User: A glutamate on my target, an EthD domain-containing protein from a Gammaproteobacteria bacterium, meets three residues of a 94-residue minibinder.

Target: MVKLTICAKRRADLTHEQFDAYWRDEHGPLVRSTTEFSRHIRAYVQCHGVGSAGAFGGGSDWDGIAELWFDDVESMQRAFAEPRYLEVIRPDELKFVDIEGCVSYVSEELKVI

Starting binder: NRLIERLERAFEEFLRYVENGDRRKALEALTRLSVLIARLFADPDLDEDDYEFVDEIARRVLESMEEAGFTQTAMFFFFGVFYVAEEEWKKRRQ

Predicted starting complex, target first:
Amino acid sequence: MVKLTICAKRRADLTHEQFDAYWRDEHGPLVRSTTEFSRHIRAYVQCHGVGSAGAFGGGSDWDGIAELWFDDVESMQRAFAEPRYLEVIRPDELKFVDIEGCVSYVSEELKVI
Amino acid sequence: NRLIERLERAFEEFLRYVENGDRRKALEALTRLSVLIARLFADPDLDEDDYEFVDEIARRVLESMEEAGFTQTAMFFFFGVFYVAEEEWKKRRQ
Repeated sequence: MVKLTICAKRRADLTHEQFDAYWRDEHGPLVRSTTEFSRHIRAYVQCHGVGSAGAFGGGSDWDGIAELWFDDVESMQRAFAEPRYLEVIRPDELKFVDIEGCVSYVSEELKVI
Repeated sequence: NRLIERLERAFEEFLRYVENGDRRKALEALTRLSVLIARLFADPDLDEDDYEFVDEIARRVLESMEEAGFTQTAMFFFFGVFYVAEEEWKKRRQ
């Protein structure tokens, strides 16, 4: 099982609150209902930043973190190659995400505790 | 082929936006390109000449993005589409 982590940055013309609300209320449900894409995803978690974390780094570089689990790298690649992902989800991402400002990382988890 | 003509138009738009430094519109054109390429690779009636043309367009898009300094994340989603779509086409030709 692999996890895709995306540190997401908002479009420059949006406030953080606008990004956060759209991601939660519009984009998340859209991903869930686009079954050609979501059927590949074992779990999808939206990590919404807590603004006042103090010295622990209030996420000044990112507006949110997406975590998506897939069976393997091939499954992940197939998900993002789905025509419905390209037709429905990618255009919706462009409404609120600065794609070039994002960072992505693919990992395998090791539970330490 | 209607999809081939649309692909050519989307490719020309993409190149114009990249040349002009309009990254947002370049990514919008890239989305249209990605949809068209995926549909063409999935077409069981796509002949070898058209397949080679679509593949050439895909490679030129990646080269243009790399030369223009697009980030790995922007290229990652585009690259993944071609990898899987091309694999599906090869399976259908066996």

How is this interface arranged?

Model: That glutamate is target E100, which touches binder R23, F70 and T71. The binder's helix 2 lies against target L86, E87, R90 and P91, while its helix 4 meets target M76, Q77, R78, F80 and A81. All structures and effects on binding here are computed predictions, not measurements. Each mutant is compared with the baseline, the best design so far.

User: Is binding diminished in the F70->N mutant?

Model: Yes, it is predicted to be greatly diminished. F70, in a binder loop, rests against target E100. With the smaller, polar asparagine, the binder cannot be placed reliably on the target. The ring may support the loop as well as the contact.

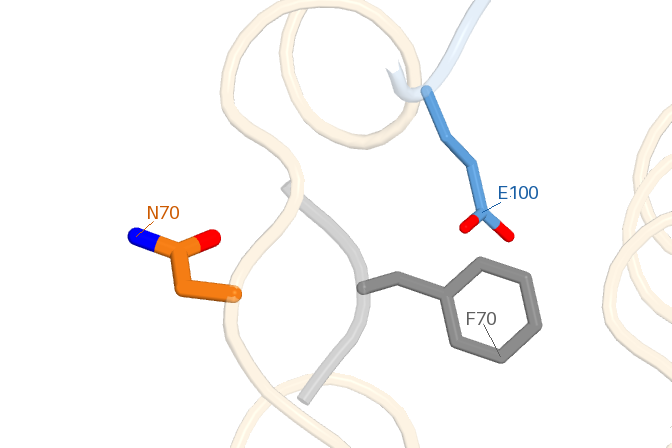
F70->N beside target E100, with the old side chain gray, the new one orange and the target blue. Here and below, any dashes link polar atoms that lie close in one sampled model; a bond that most other predictions lack is treated as absent in the text.

User: True or false: A38->W makes this a weaker binder.

Model: True, it is predicted to be weaker. Binder A38, on helix 2, only grazes target L86. The mutant gives no trustworthy complex, so crowding by the bulky tryptophan is only a plausible explanation.

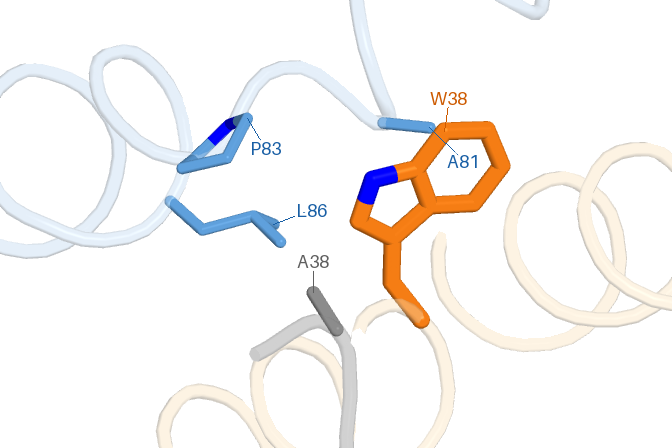
A38->W with target A81, P83 and L86.

User: How does L27->M compare with the baseline?

Model: It probably matches it, so leucine stays. Binder L27, on helix 2, brushes target L94, I99 and E100. The flexible methionine settles against I99, and binder T73 and F76 gain contacts while R24 loses one, with no clear net benefit.

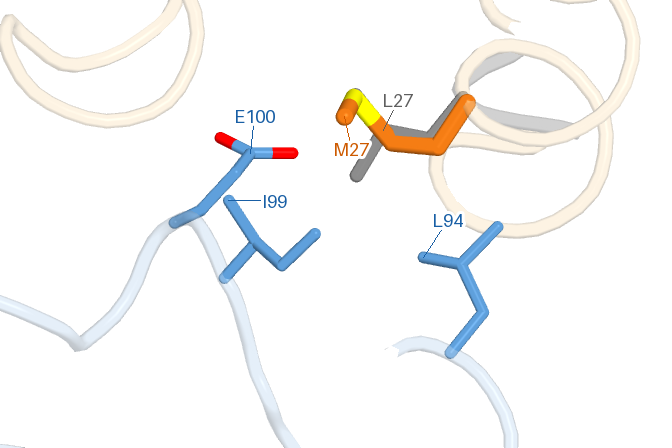
L27->M with target L94, I99 and E100.

User: Does G80->S improve binding?

Model: Yes, it is a predicted improvement and becomes the baseline. Binder G80, on helix 4, hardly reaches target Q77 and A81, whereas serine sits against target Q77 and F80. Binder Q72 and T73 also gain hydrogen bonds to target S104. Serine may fill a small gap and steady the helix better than flexible glycine.

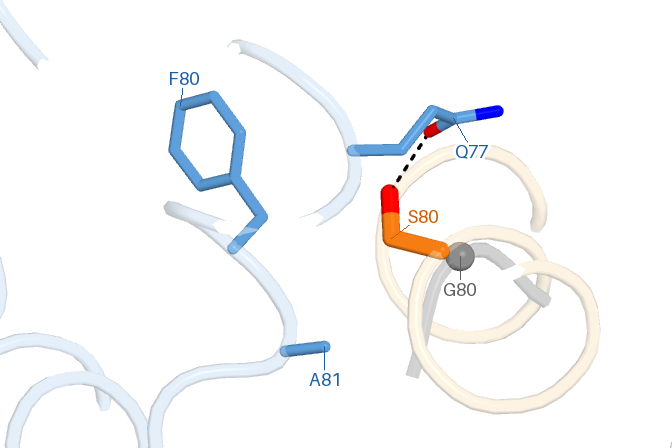
G80->S with target Q77, F80 and A81.

User: Suppose A74->F is present. Is the binder poorer?

Model: Yes, it is expected to be much poorer. Binder A74, on helix 4, lightly touches target I99, and no dependable complex emerges with phenylalanine. There may be too little room for a ring.

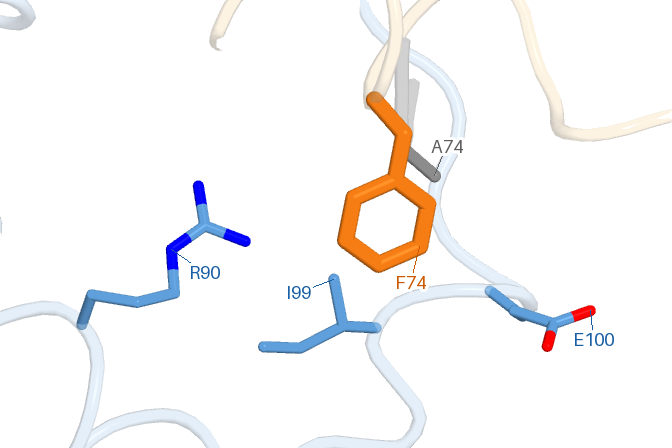
A74->F with target R90, I99 and E100.

User: Classify binding with V84->A as increased, decreased or unchanged.

Model: Sharply decreased, in the prediction. Binder V84, on helix 4, nestles against target Q77, R78 and A81, while alanine only skims Q77 and A81. Hydrogen bonds to target S104 and a contact with target L4 also go. Valine's branches seem necessary to seat this helix.

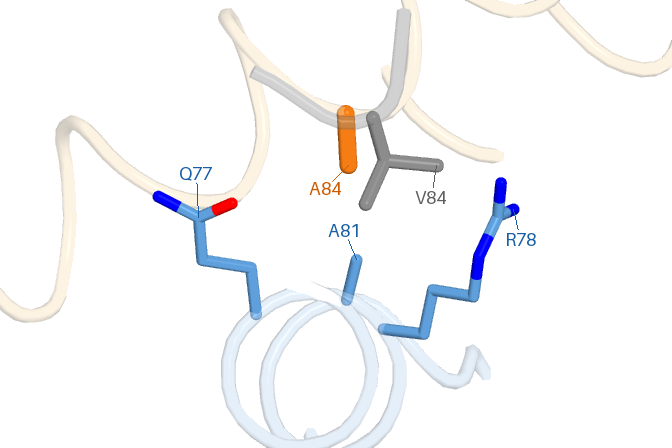
V84->A with target Q77, R78 and A81.

User: With S80 now in the binder, does F70->N diminish binding?

Model: Yes, computed binding is again greatly diminished. Replacing the loop's ring beside target E100 once more leaves no reliable arrangement, so the serine does not compensate.

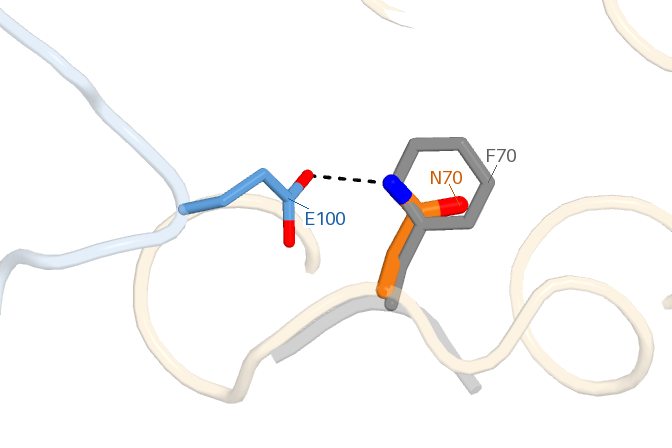
F70->N with target E100.

User: True or false: R24->W weakens binding.

Model: True, modelled binding weakens. Binder R24, on helix 2, is near another positive charge, target R11. Tryptophan removes that repulsion and leans on target R11 and L94, though binder Q72 loses its hydrogen bond to target S104. The local contacts look favorable and do not explain the decline.

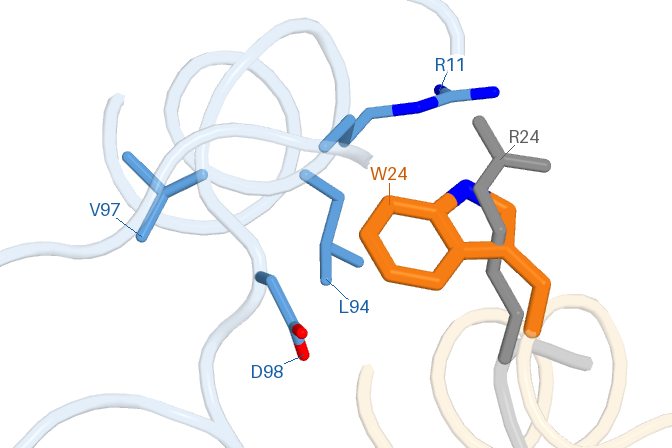
R24->W with target R11, L94, V97 and D98.

User: Evaluate T73->L against the baseline.

Model: It probably outperforms the baseline, and it is carried forward. Binder T73, on helix 4, hydrogen-bonds to target C102 and S104. Leucine trades those bonds for packing against both residues and target I6, suggesting that this patch beside the strands suits a nonpolar side chain. Elsewhere, binder F77 reaches target I99, binder T71 rearranges its bonding to target E100, and binder V35 and R39 lose hold of target E87.

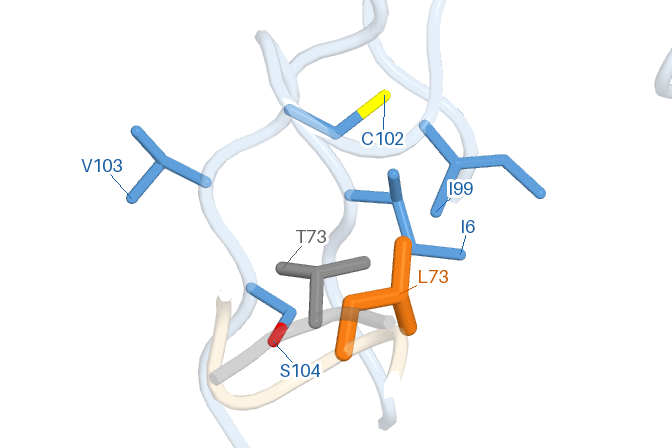
T73->L with target I6, I99, C102 and S104.

User: Is K91->L an improvement?

Model: No, it is a predicted regression. Binder K91, on helix 4, lies near the like-charged target R78, and leucine makes no lasting target contact. Removing a repulsion might be expected to help, so the contacts leave this unexplained.

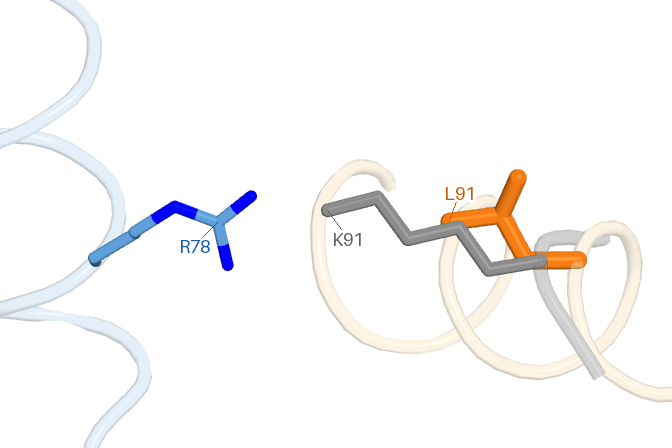
K91->L with target R78.

User: Would Q72->A/F77->I make a poorer binder?

Model: Yes, a poorer one is predicted. On helix 4, binder Q72 gives up a faint touch on target S104. Binder F77 spans target F80, R90 and I99, but isoleucine retains only F80. Binder T71 also loses hydrogen bonds to target E100. The missing ring is a plausible cause, though neither mutation is isolated.

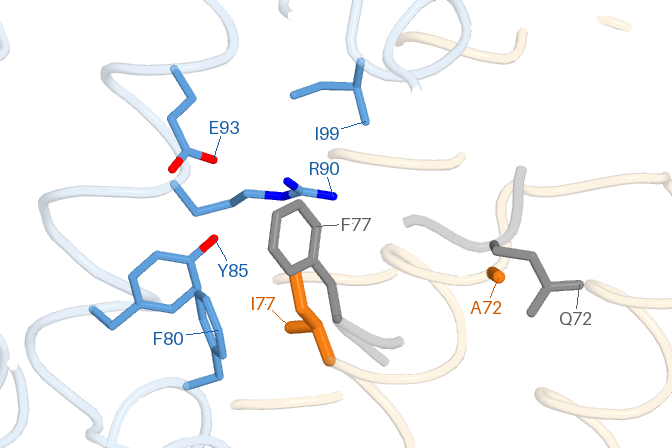
Q72->A/F77->I with target F80, R90 and I99.

User: Does V81->A increase binding, decrease it or leave it unchanged?

Model: Computed binding decreases greatly. Binder V81, on helix 4, contacts target A81 and L86, and alanine keeps only L86. Binder L73 and S80 lose packing too, despite gains at target E87 and R90. The smaller side chain may let the helix shift.

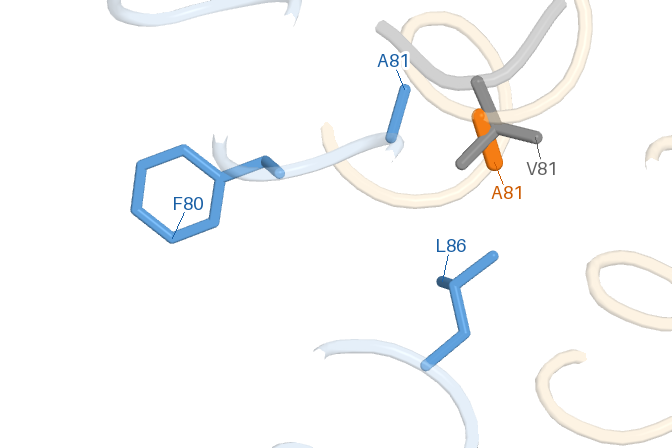
V81->A with target F80, A81 and L86.

User: Is binding diminished with Q72->R?

Model: Yes, severely, according to the prediction. Binder Q72 only brushes target S104, and the longer, positively charged arginine finds no stable partner. So small a change in contacts does not account for the drop.

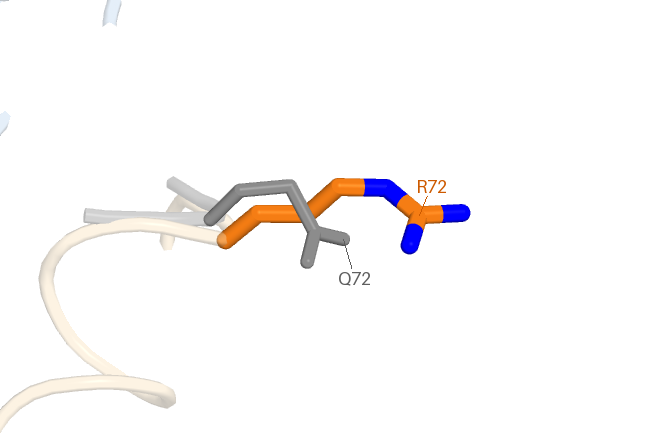
Q72->R, with no target residue close enough to be drawn.

User: True or false: V35->L gives a weaker binder.

Model: False, it is predicted to be stronger and becomes the baseline. On helix 2, binder V35 touches target L86, while leucine covers both L86 and E87. The salt bridge from binder R39 to E87 also returns. The extra reach appears to suit the spacing between these helices.

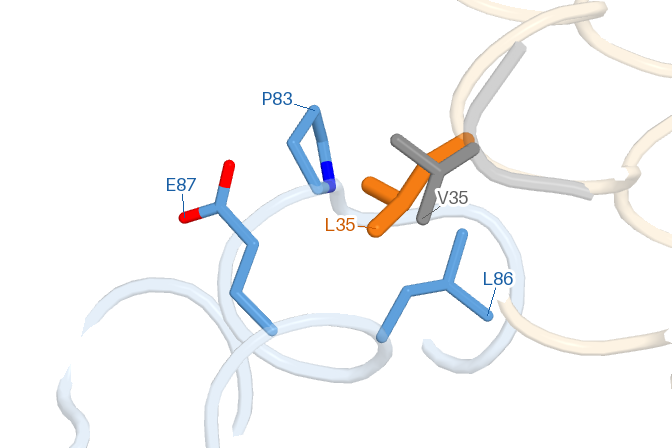
V35->L with target P83, L86 and E87.

User: How does R24->D/V81->I fare against the baseline?

Model: It probably underperforms by a wide margin. Binder D24 turns the repulsion with target R11 into a salt bridge, and binder I81 keeps valine's contacts with target A81 and L86. However, binder T71 loses hydrogen bonds to target E100, and binder L73 leaves target I99. Either mutation could be disturbing the fit.

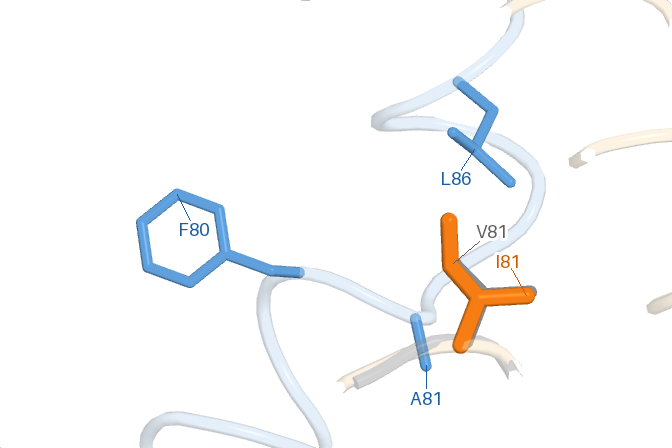
V81->I with target F80, A81 and L86.

User: Does R24->K/F77->Y represent an improvement?

Model: No, the prediction is a regression. Binder K24 keeps a positive charge near target R11. Binder Y77 preserves the ring's contacts and adds a hydrogen bond to target E93, while binder R23 loses packing against target E100. Burying a hydroxyl may cost more than the bond repays, but the lysine could also be responsible.

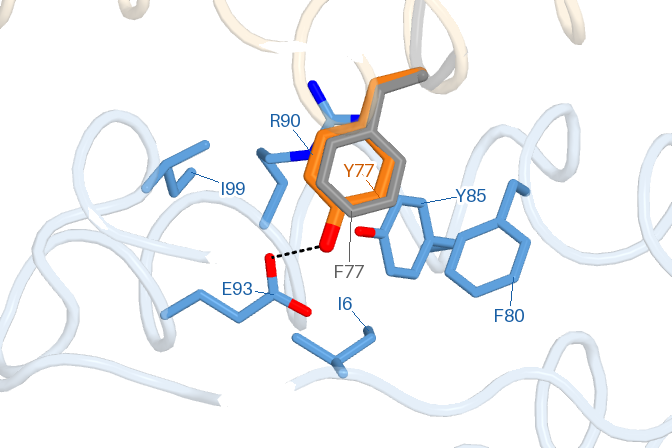
F77->Y with target F80, R90, E93 and I99.

User: Suppose the binder carries T31->I/T71->S. Does it become poorer?

Model: No, it is expected to be better, and both mutations are kept. On helix 2, binder T31 touches target R90, and the more hydrophobic isoleucine adds target P91. In the loop, S71 retains threonine's hydrogen bonds to target E100 and adds one to the backbone of target I99. Either or both may contribute.

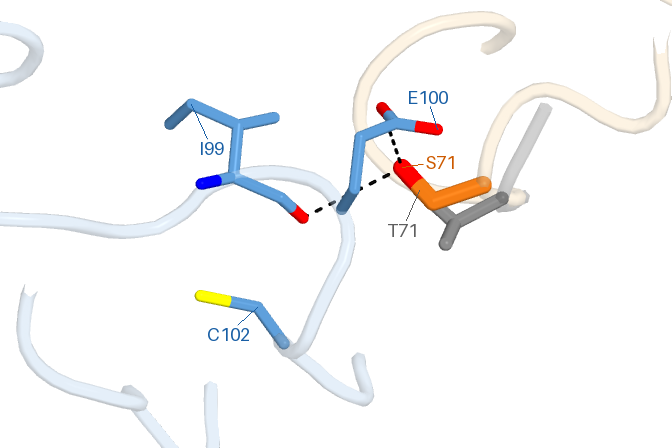
T71->S with target I99, E100 and C102.

User: Classify the effect of S71->F on binding.

Model: Predicted binding is greatly decreased. Phenylalanine still touches target E100, but the hydrogen bonds from binder S71 to target I99 and E100 vanish. This loop position seems to need a small hydroxyl side chain, as serine and threonine both provide.

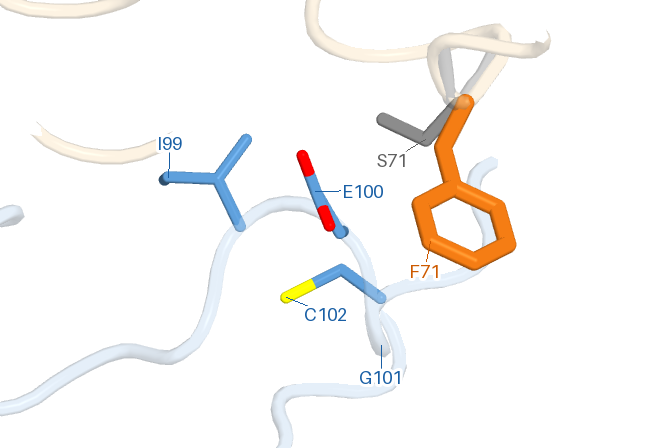
S71->F with target I99, E100, G101 and C102.

User: Is binding diminished in the R23->K mutant?

Model: No, modelled binding is about the same, and the baseline keeps arginine. Binder R23, on helix 2, forms a salt bridge with target E100. Lysine loses the bridge but stays against E100, and binder L27 gains contact with target I99. The bridge appears dispensable here.

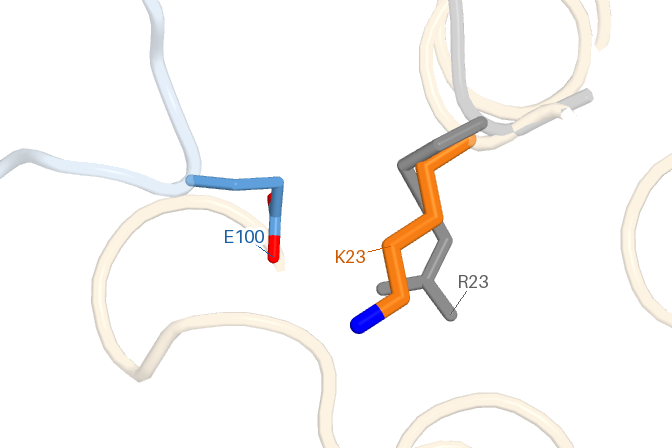
R23->K with target E100.

User: Which design is best overall?

Model: The one carrying T31->I/V35->L/T71->S/T73->L/G80->S. It is predicted to bind far better than the starting binder, with a confidently modelled interface.

Final binder: NRLIERLERAFEEFLRYVENGDRRKALEALIRLSLLIARLFADPDLDEDDYEFVDEIARRVLESMEEAGFSQLAMFFFFSVFYVAEEEWKKRRQ

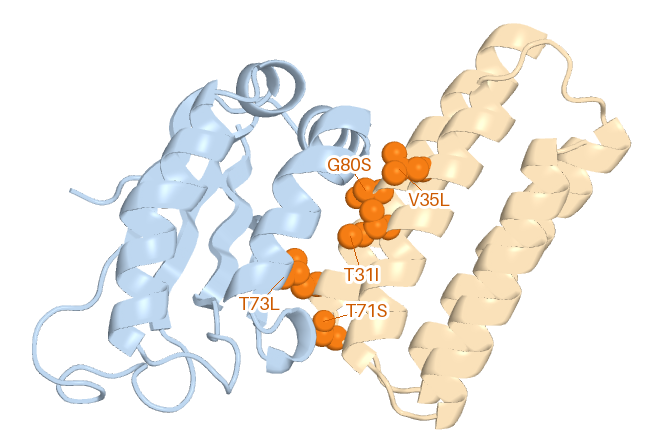
The final complex, with the target pale blue, the binder pale orange and side chains that differ from the start as orange spheres.

User: What does this target want from a binder?

Model: The predictions favor closely fitted, mostly nonpolar packing from two helices, with a hydrogen-bonding loop. On binder helix 4, that means leucine at 73 against target I6, I99 and C102, serine at 80 against target Q77, and valines at 81 and 84 around target A81. Phenylalanine at 77 seems preferred, although its replacements come only in pairs.

On helix 2, they favor leucine at 35 over target P83, L86 and E87. Isoleucine at 31 is favored jointly with serine at 71, which bonds to target I99 and E100. The neighboring binder F70 is best retained.

In the binder, the predictions argue against large rings at 24, 38, 71 and 74, alanine at 81 or 84, and arginine at 72. They also give no reason to remove the like charges at binder R24 and K91, since every mutant that does so fares worse.